# Reading mutations in a nanobody against a Thoeris anti-defense 2-like protein

The target is a Thoeris anti-defense 2-like domain-containing protein from Pantoea.

Target sequence: MSDIPRAPSPAAHTFASAMLTISQNSDAICRRAKWGDTANHVSILPDADDQIQYVFMNDIGTLNFYCPSPEDMLSADWQVIALSD

Starting nanobody, numbered sequentially along the chain: QVQLQESGGGLVQPGGSLRLSCAASGFTINNYEMSWVRQAPGEGREWVSSIVRRIGLTYYADSVKGRFTIARDNVKNTLYLLMDSLKSDDTAVYYCAKADPQRVDSDPGLYWGQGTQVTVSS

A model of the two together, with the target as the first chain:
């Protein structure tokens, strides 16, 4: 076997698994694999002490509360990026 | 209170380099997503680059990929934009920006400083 195997892609998550994971680690983000190399990602709003609030940073530099589409909620191509990786 | 002070802009020839700095006070920069945004005369603001919280993941607009590098120094609490291979299209006022919990869903959901002018001309 002459080729070095490529590292596997980050594990894919369902919507629920991604949202739960980043709610438990406020430094983590998640994103759909279909979003490619864009800056689009979902994270937890910092300093929202008594609430979990999801926000979306898009690739034009705006920050909004995250409003998941039905497609987002039904998808299993979510990726989580965190320090413990 | 949050303050952002940009510096390091100037006049440079095409192909040149600049390093922009953003001294931050009132918060710790690695706790927040930090961005560079630019605005050319008569145009809307254009996102340039971001660095995400403590994980330090970086993102770049397609127009600057491979030429610009975002970085930070947590000891000095300072954000940087290292700009190489500058083009005339990079001429703009550059703003350092912080994700702002009080401005989510406001245009643009960020707190930013006064800006520093970068001019690329022969």
């Amino acid at each position: 076997m002459s080729d070095i195997p490529r590292a596997p892609s980050p594990a894919a998550h369902t919507f629920a698994s991604a949202m739960l994971t980043i709610s438990q680690n406020s430094d983590a983000i998640c994103r759909r694999a279909k979003w490619g190399d864009t800056a689009n990602h979902v994270s937890i709003l910092p300093d929202a002490d008594d609430q979990i609030q999801y926000v979306f940073m898009n690739d034009i530099g705006t920050l909004n509360f995250y409003c998941p589409s039905p497609e987002d909620m039904l998808s299993a191509d979510w990726q989580v990026i965190a320090l413990s990786d | 209170q949050v303050q952002l002070q940009e510096s390091g802009g100037g006049l440079v020839q095409p192909g040149g380099s600049l390093r922009l700095s953003c001294a931050a006070s009132g918060f710790t920069i690695n706790n927040y997503e930090m961005s560079w945004v630019r605005q050319a005369p008569g145009e809307g603001r254009e996102w340039v680059s971001s660095i995400v919280r403590r994980i330090g993941l970086t993102y770049y607009a397609d127009s600057v990929k491979g030429r610009f590098t975002i970085a930070r120094d947590n000891v000095k609490n300072t954000l940087y934009l290292l700009m190489d291979s500058l083009k005339s299209d990079d001429t703009a006022v550059y703003y350092c920006a912080k994700a702002d919990p009080q401005r989510v869903d406001s245009d643009p959901g960020l707190y930013w400083g006064q800006g520093t002018q970068v001019t690329v001309s022969s």

All structures and binding outcomes here are predictions, with no experimental measurements behind them.

## 1. R53Q and L57F

How does predicted affinity change with R53Q and L57F in CDR2?

Prediction: It falls below that of the starting design.

Binder R53 hydrogen-bonds to the backbone of target S26 and I44, while binder L57 rests against target I81. The variant cannot be placed reliably, so its contacts are unknown, and neither mutation can be blamed alone.

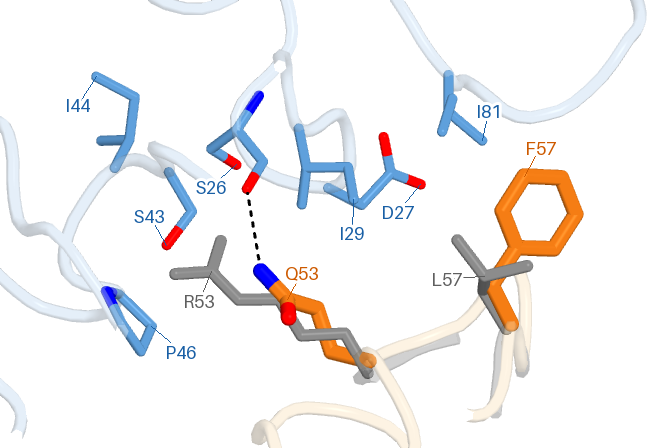
R53Q and L57F, with old side chains in gray, new ones in orange and target residues, including S26, I44 and I81, in blue. Each close-up shows one of several predicted models, with close polar atoms joined by dashes; the text goes by what most predictions agree on, which may be fewer bonds.

## 2. R53I

Does R53I alone bring stronger binding than the starting design?

Prediction: No, modelled binding weakens greatly.

No dependable complex emerges. An isoleucine side chain cannot donate hydrogen bonds, so the links to the target backbone are presumably lost.

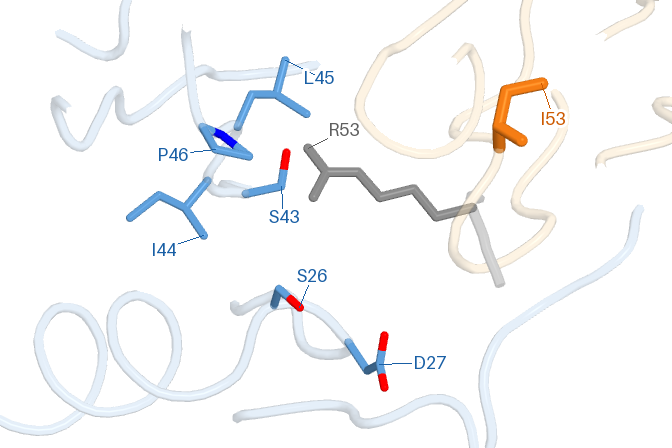
R53I beside target S26, D27 and S43 through P46.

## 3. R53S

What binding outcome would you expect from R53S?

Prediction: Binding is likely much impaired, and the starting design remains the current lead.

Again the binder's placement is uncertain. Serine is polar but short, which suggests that bonding to target S26 and I44 takes reach as well as polarity.

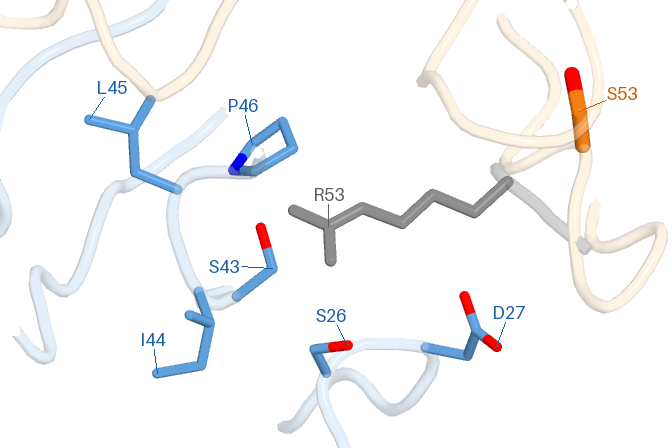
R53S laid onto the earlier design's pose, near target S26, D27 and I44.

## 4. V104W and G109L

Does the variant with V104W and G109L in CDR3 bind more tightly than the current lead?

Prediction: No, it is expected to bind about as tightly, so the lead stays.

Binder V104 nestles among target L45, V55, L63, N64 and F65, whereas tryptophan only grazes N64. Binder G109 brushes target L63, and leucine there finds no lasting partner. Binder Y32 also leaves target P46, and binder D105 loses hydrogen bonds to target L63 and N64. The contacts do not explain why these losses cost so little.

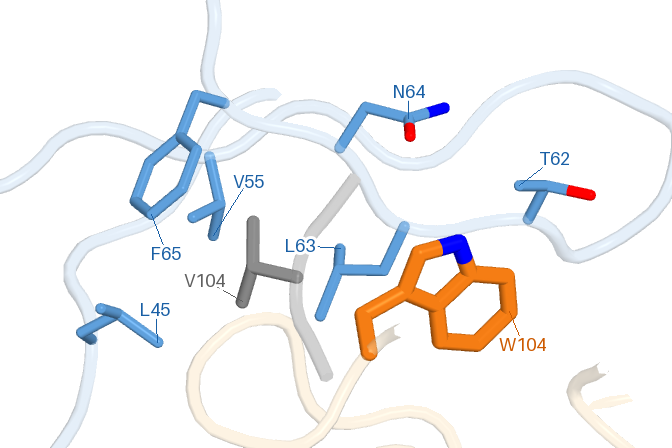
V104W with target L45, V55 and T62 through F65.

## 5. N31R

Would you keep or drop N31R in CDR1?

Prediction: Keep it; computed binding improves, and this variant becomes the current lead.

Binder N31 only skims target P46, but arginine forms a salt bridge with target D27. That acidic loop residue already pairs with binder R54, and another long, positive side chain beside it probably accounts for the gain. Elsewhere, binder P101 meets target P46 and binder V104 leaves target L45.

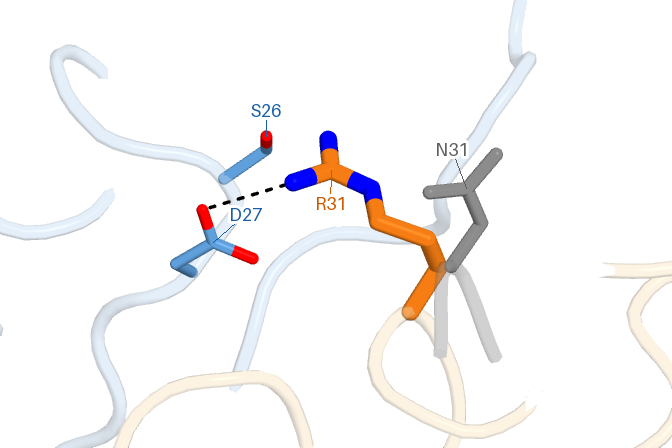
N31R beside target S26 and D27.

## 6. T58M

Compared with the current lead, has binding improved with T58M in CDR2?

Prediction: No, modelled binding is on a par, and T58 stays.

Neither threonine nor methionine holds a contact with the target, which may explain the tolerance. Binder R53 gains packing with target D27, binder V104 returns to target L45, and binder P101 leaves target P46, with no evident net effect.

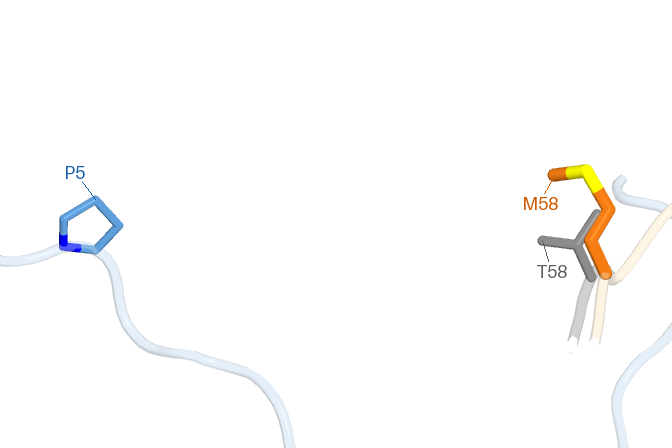
T58M with target P5.

## 7. Q102S

What happens to predicted affinity with Q102S in CDR3?

Prediction: It rises, and Q102S joins N31R in the current lead.

Neither side chain engages the target consistently, and binder P101 loses its contact with target P46, so the contacts do not explain the gain. A smaller residue might suit the loop's own shape.

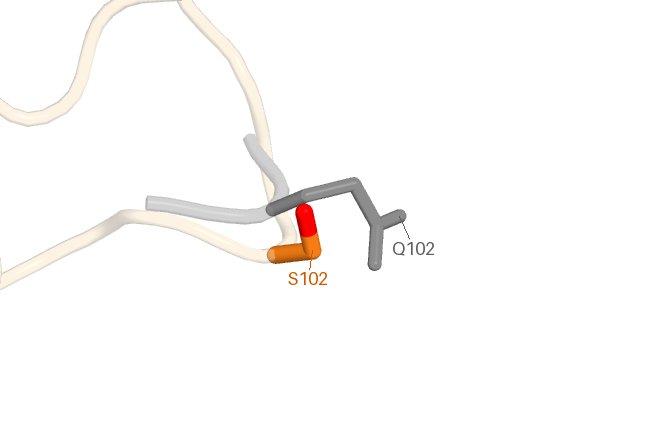
Q102S, with no target residue close enough to be drawn.

## 8. Y59Q and G109D

Do Y59Q in CDR2 and G109D in CDR3 strengthen binding?

Prediction: No, computed binding weakens sharply, and both are discarded.

Binder Y59 lies against target T38 and A39, and binder G109 lightly touches target L63. The variant has no trustworthy placement. Losing an aromatic surface could hurt, as could putting a charge near a leucine, but the pair leaves these effects unseparated.

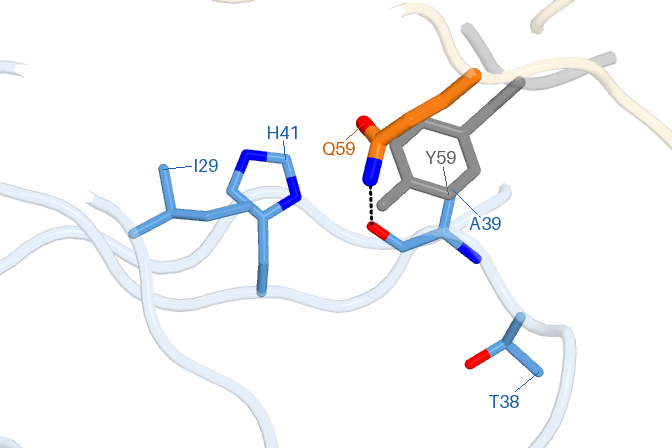
Y59Q near target I29, T38, A39 and H41.

## 9. R54Y and V104K

What is the expected outcome of R54Y in CDR2 together with V104K in CDR3?

Prediction: Binding is likely far weaker than the current lead's.

Binder R54 lies along target D27 and L83 and forms a salt bridge with D27, which neutral tyrosine cannot reproduce. Binder V104 has no persistent contact in this lead, though lysine might sit poorly by the hydrophobic patch nearby. With no reliable complex, both explanations remain inferences.

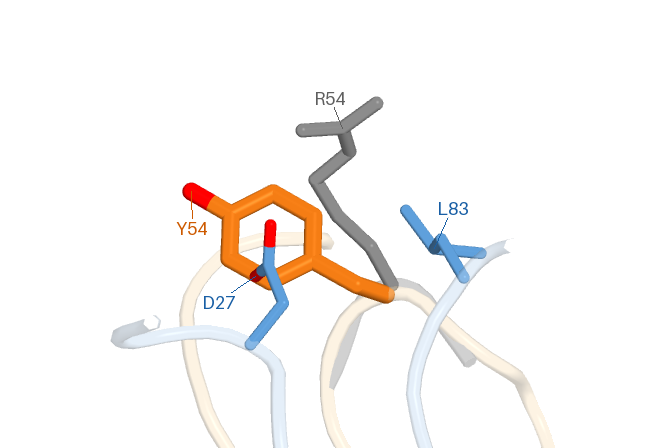
R54Y laid onto the earlier design's pose, beside target D27 and L83.

## 10. I55P

Does the I55P variant bind more tightly than the current lead?

Prediction: No, it is expected to bind far less tightly.

Binder I55, in CDR2, fits against a hydrophobic cluster of target I29, I81, A82 and L83. The proline variant cannot be positioned with confidence. Proline probably covers less of this surface, and its constrained backbone may distort the loop carrying binder R53 and R54.

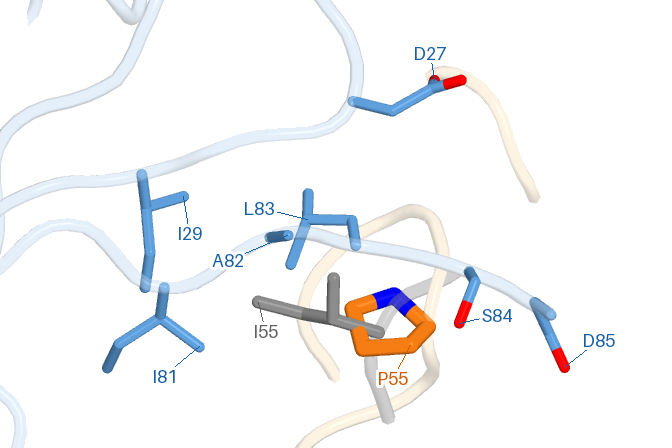
I55P among target residues including I29, I81, A82 and L83.

## 11. A99T

Is A99T in CDR3 a mutation to keep or to drop?

Prediction: Drop it; modelled binding suffers.

Binder A99 contacts target L63. Threonine keeps that contact and adds target P46, while binder V104 regains target L45. These additions do not explain the decline, though a branched, polar side chain may be awkward in a nonpolar spot.

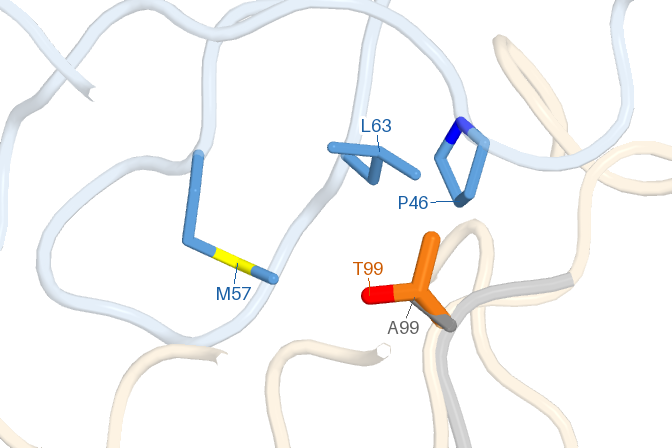
A99T with target P46, M57 and L63.

## 12. I55N and L110M

Has binding improved over the current lead with I55N in CDR2 and L110M in CDR3?

Prediction: No, computed binding has declined steeply.

The variant yields no credible binding arrangement. Asparagine would bring a polar amide to the hydrophobic cluster around target I29 and I81, while binder L110 had only a glancing contact with target G61. Given I55P, position 55 is the likelier cause, although L110M may contribute.

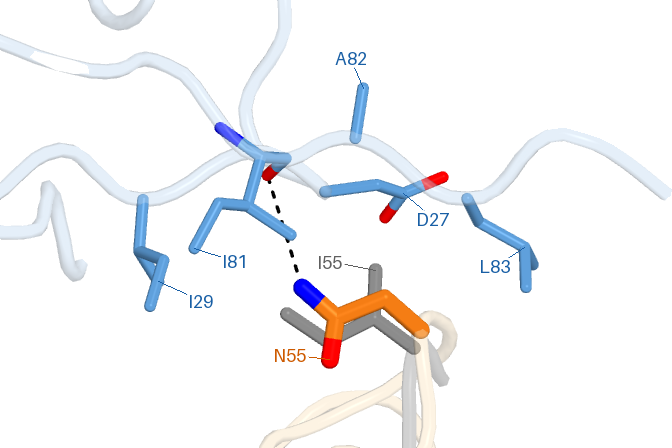
I55N near target D27, I29, I81, A82 and L83.

## 13. D107L and P108V

How does predicted affinity respond to D107L and P108V in CDR3?

Prediction: It falls, and the current lead stands.

Binder D107 has no stable target partner, and binder P108 just brushes target T62. The new leucine only grazes target G61 and T62, and the valine target L63. Binder framework residue W47 meanwhile loses target A39. The added hydrophobic surface seems to find little to bury itself against.

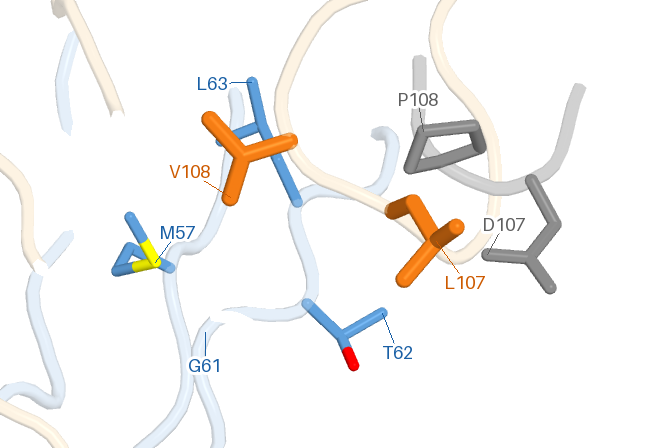
D107L and P108V, with the old binder laid onto the new pose, near target M57, G61, T62 and L63.

## 14. R54T

Does R54T in CDR2 produce stronger binding than the current lead?

Prediction: No, modelled binding becomes much weaker.

This variant isolates position 54, and it gives no reliable complex. Threonine is short and uncharged, so it probably forfeits both the salt bridge to target D27 and the reach to target L83. Loss of charge also fits the variant containing R54Y.

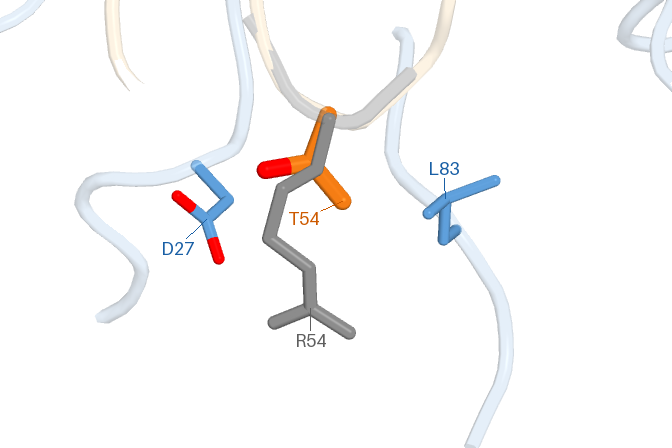
R54T beside target D27 and L83.

## 15. V104M

Relative to the current lead, what should we expect from V104M in CDR3?

Prediction: Binding is likely impaired, so valine stays.

Where valine has no consistent contact in this lead, methionine settles against target V55, L63, N64 and F65. However, binder Y32 loses its packing with target P46 and its hydrogen bond to target D47. Filling one patch may disturb another, though the contacts alone do not settle the cause.

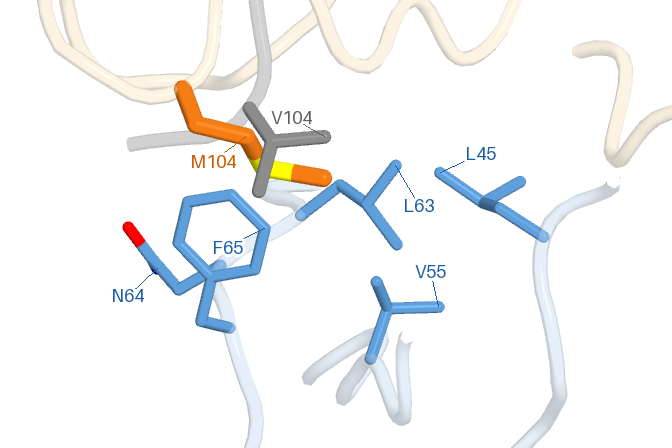
V104M with target L45, V55, L63, N64 and F65.

## 16. D105G and P108G

Does the variant with D105G and P108G in CDR3 hold the target more tightly than the current lead?

Prediction: Yes, it is expected to bind far more tightly, and both mutations are carried forward.

Beforehand, binder D105 has no lasting contact and binder P108 only skims target T62. G105 is likewise unengaged, but G108 forms a backbone-to-backbone hydrogen bond with target L63, a link that P108 makes in the starting design. Binder Y32 trades target P46 and D47 for L45, which binder R53 now also contacts.

Glycine's flexibility plausibly lets the loop settle along the target strand, though neither mutation can take the credit alone.

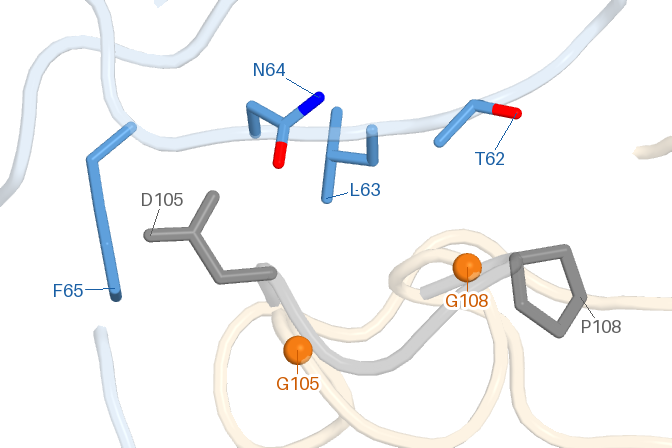
D105G and P108G beside target T62 through F65.

## 17. R31Q and D100W

Would you keep or drop the variant with R31Q in CDR1 and D100W in CDR3?

Prediction: Drop it; computed binding suffers badly.

Binder R31 hydrogen-bonds to target S26 and pairs with target D27, whereas glutamine merely brushes target P46. Binder D100 grazes target L63, and tryptophan instead leans on target L45.

The whole binder shifts. Its Y32 returns from target L45 to P46 and D47, and its A99 gains target L63, but its W47 loses target D59 and its V52 loses target H41. Both the missing salt bridge and the added bulk could be responsible.

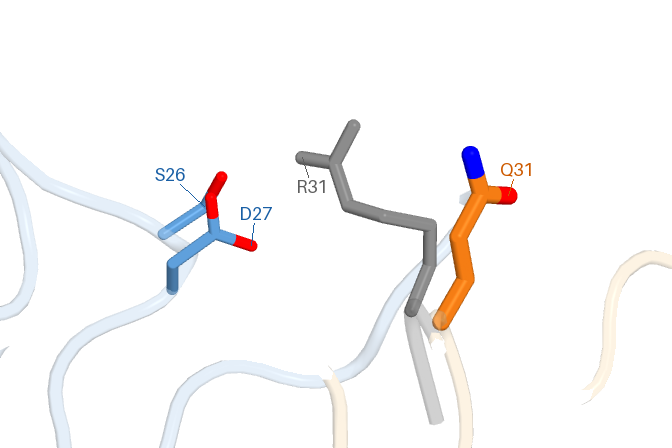
R31Q beside target S26 and D27.

## 18. Y59I

Compared with the current lead, is binding improved by Y59I in CDR2?

Prediction: No, modelled binding declines greatly, and tyrosine stays.

Tyrosine spans target T38 and A39, while isoleucine reaches only A39. Binder E33 and V52 also lose their packing with target H41, and binder L57 leaves target I81. Hydrophobicity alone seems insufficient, and the broad ring may help seat its neighbors.

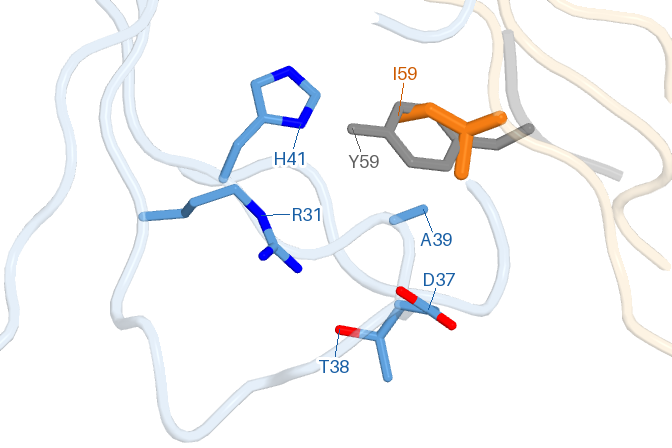
Y59I near target R31, D37, T38, A39 and H41.

## What this target wants from a binder

The best design carries N31R, Q102S, D105G and P108G. It is predicted to bind far better than the start, with a confidently modelled interface.

Final sequence: QVQLQESGGGLVQPGGSLRLSCAASGFTINRYEMSWVRQAPGEGREWVSSIVRRIGLTYYADSVKGRFTIARDNVKNTLYLLMDSLKSDDTAVYYCAKADPSRVGSDGGLYWGQGTQVTVSS

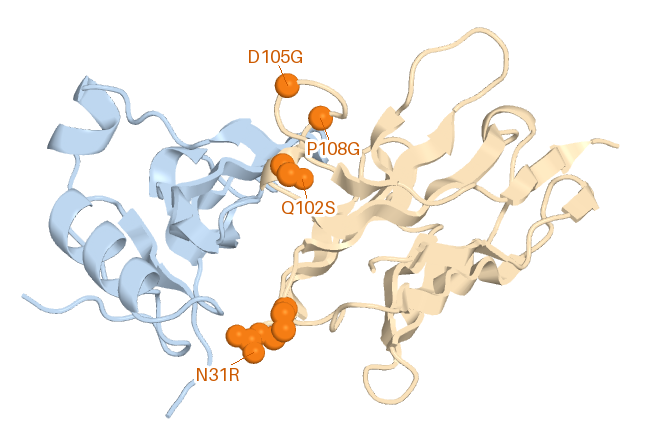
The whole final complex, with the target in pale blue, the binder in pale orange and side chains that differ from the start as orange spheres.

The predictions favor long, positive side chains around target S26 and D27. Binder R31 and R54 form salt bridges with D27, while binder R53 hydrogen-bonds to target S43 and the backbone of S26 and I44. They also favor hydrophobic isoleucine at binder position 55, against target I29 and I81 through L83, and an aromatic ring at position 59, over target T38 and A39. Binder E33 at target H41 and binder W47 at target A39 and D59 through G61 support this face, though neither is varied here.

In CDR3, the predictions favor small residues: alanine at 99, serine at 102 and glycines together at 105 and 108. In that setting, binder G108 bonds to the backbone of target L63, and binder P101 rests among target L45, D47, L63 and F65.

They disfavor neutral replacements for the arginines, proline or a polar side chain at 55, and loss of the ring at 59. Extra bulk at 99 or 104 brings no predicted benefit, even when it adds contacts.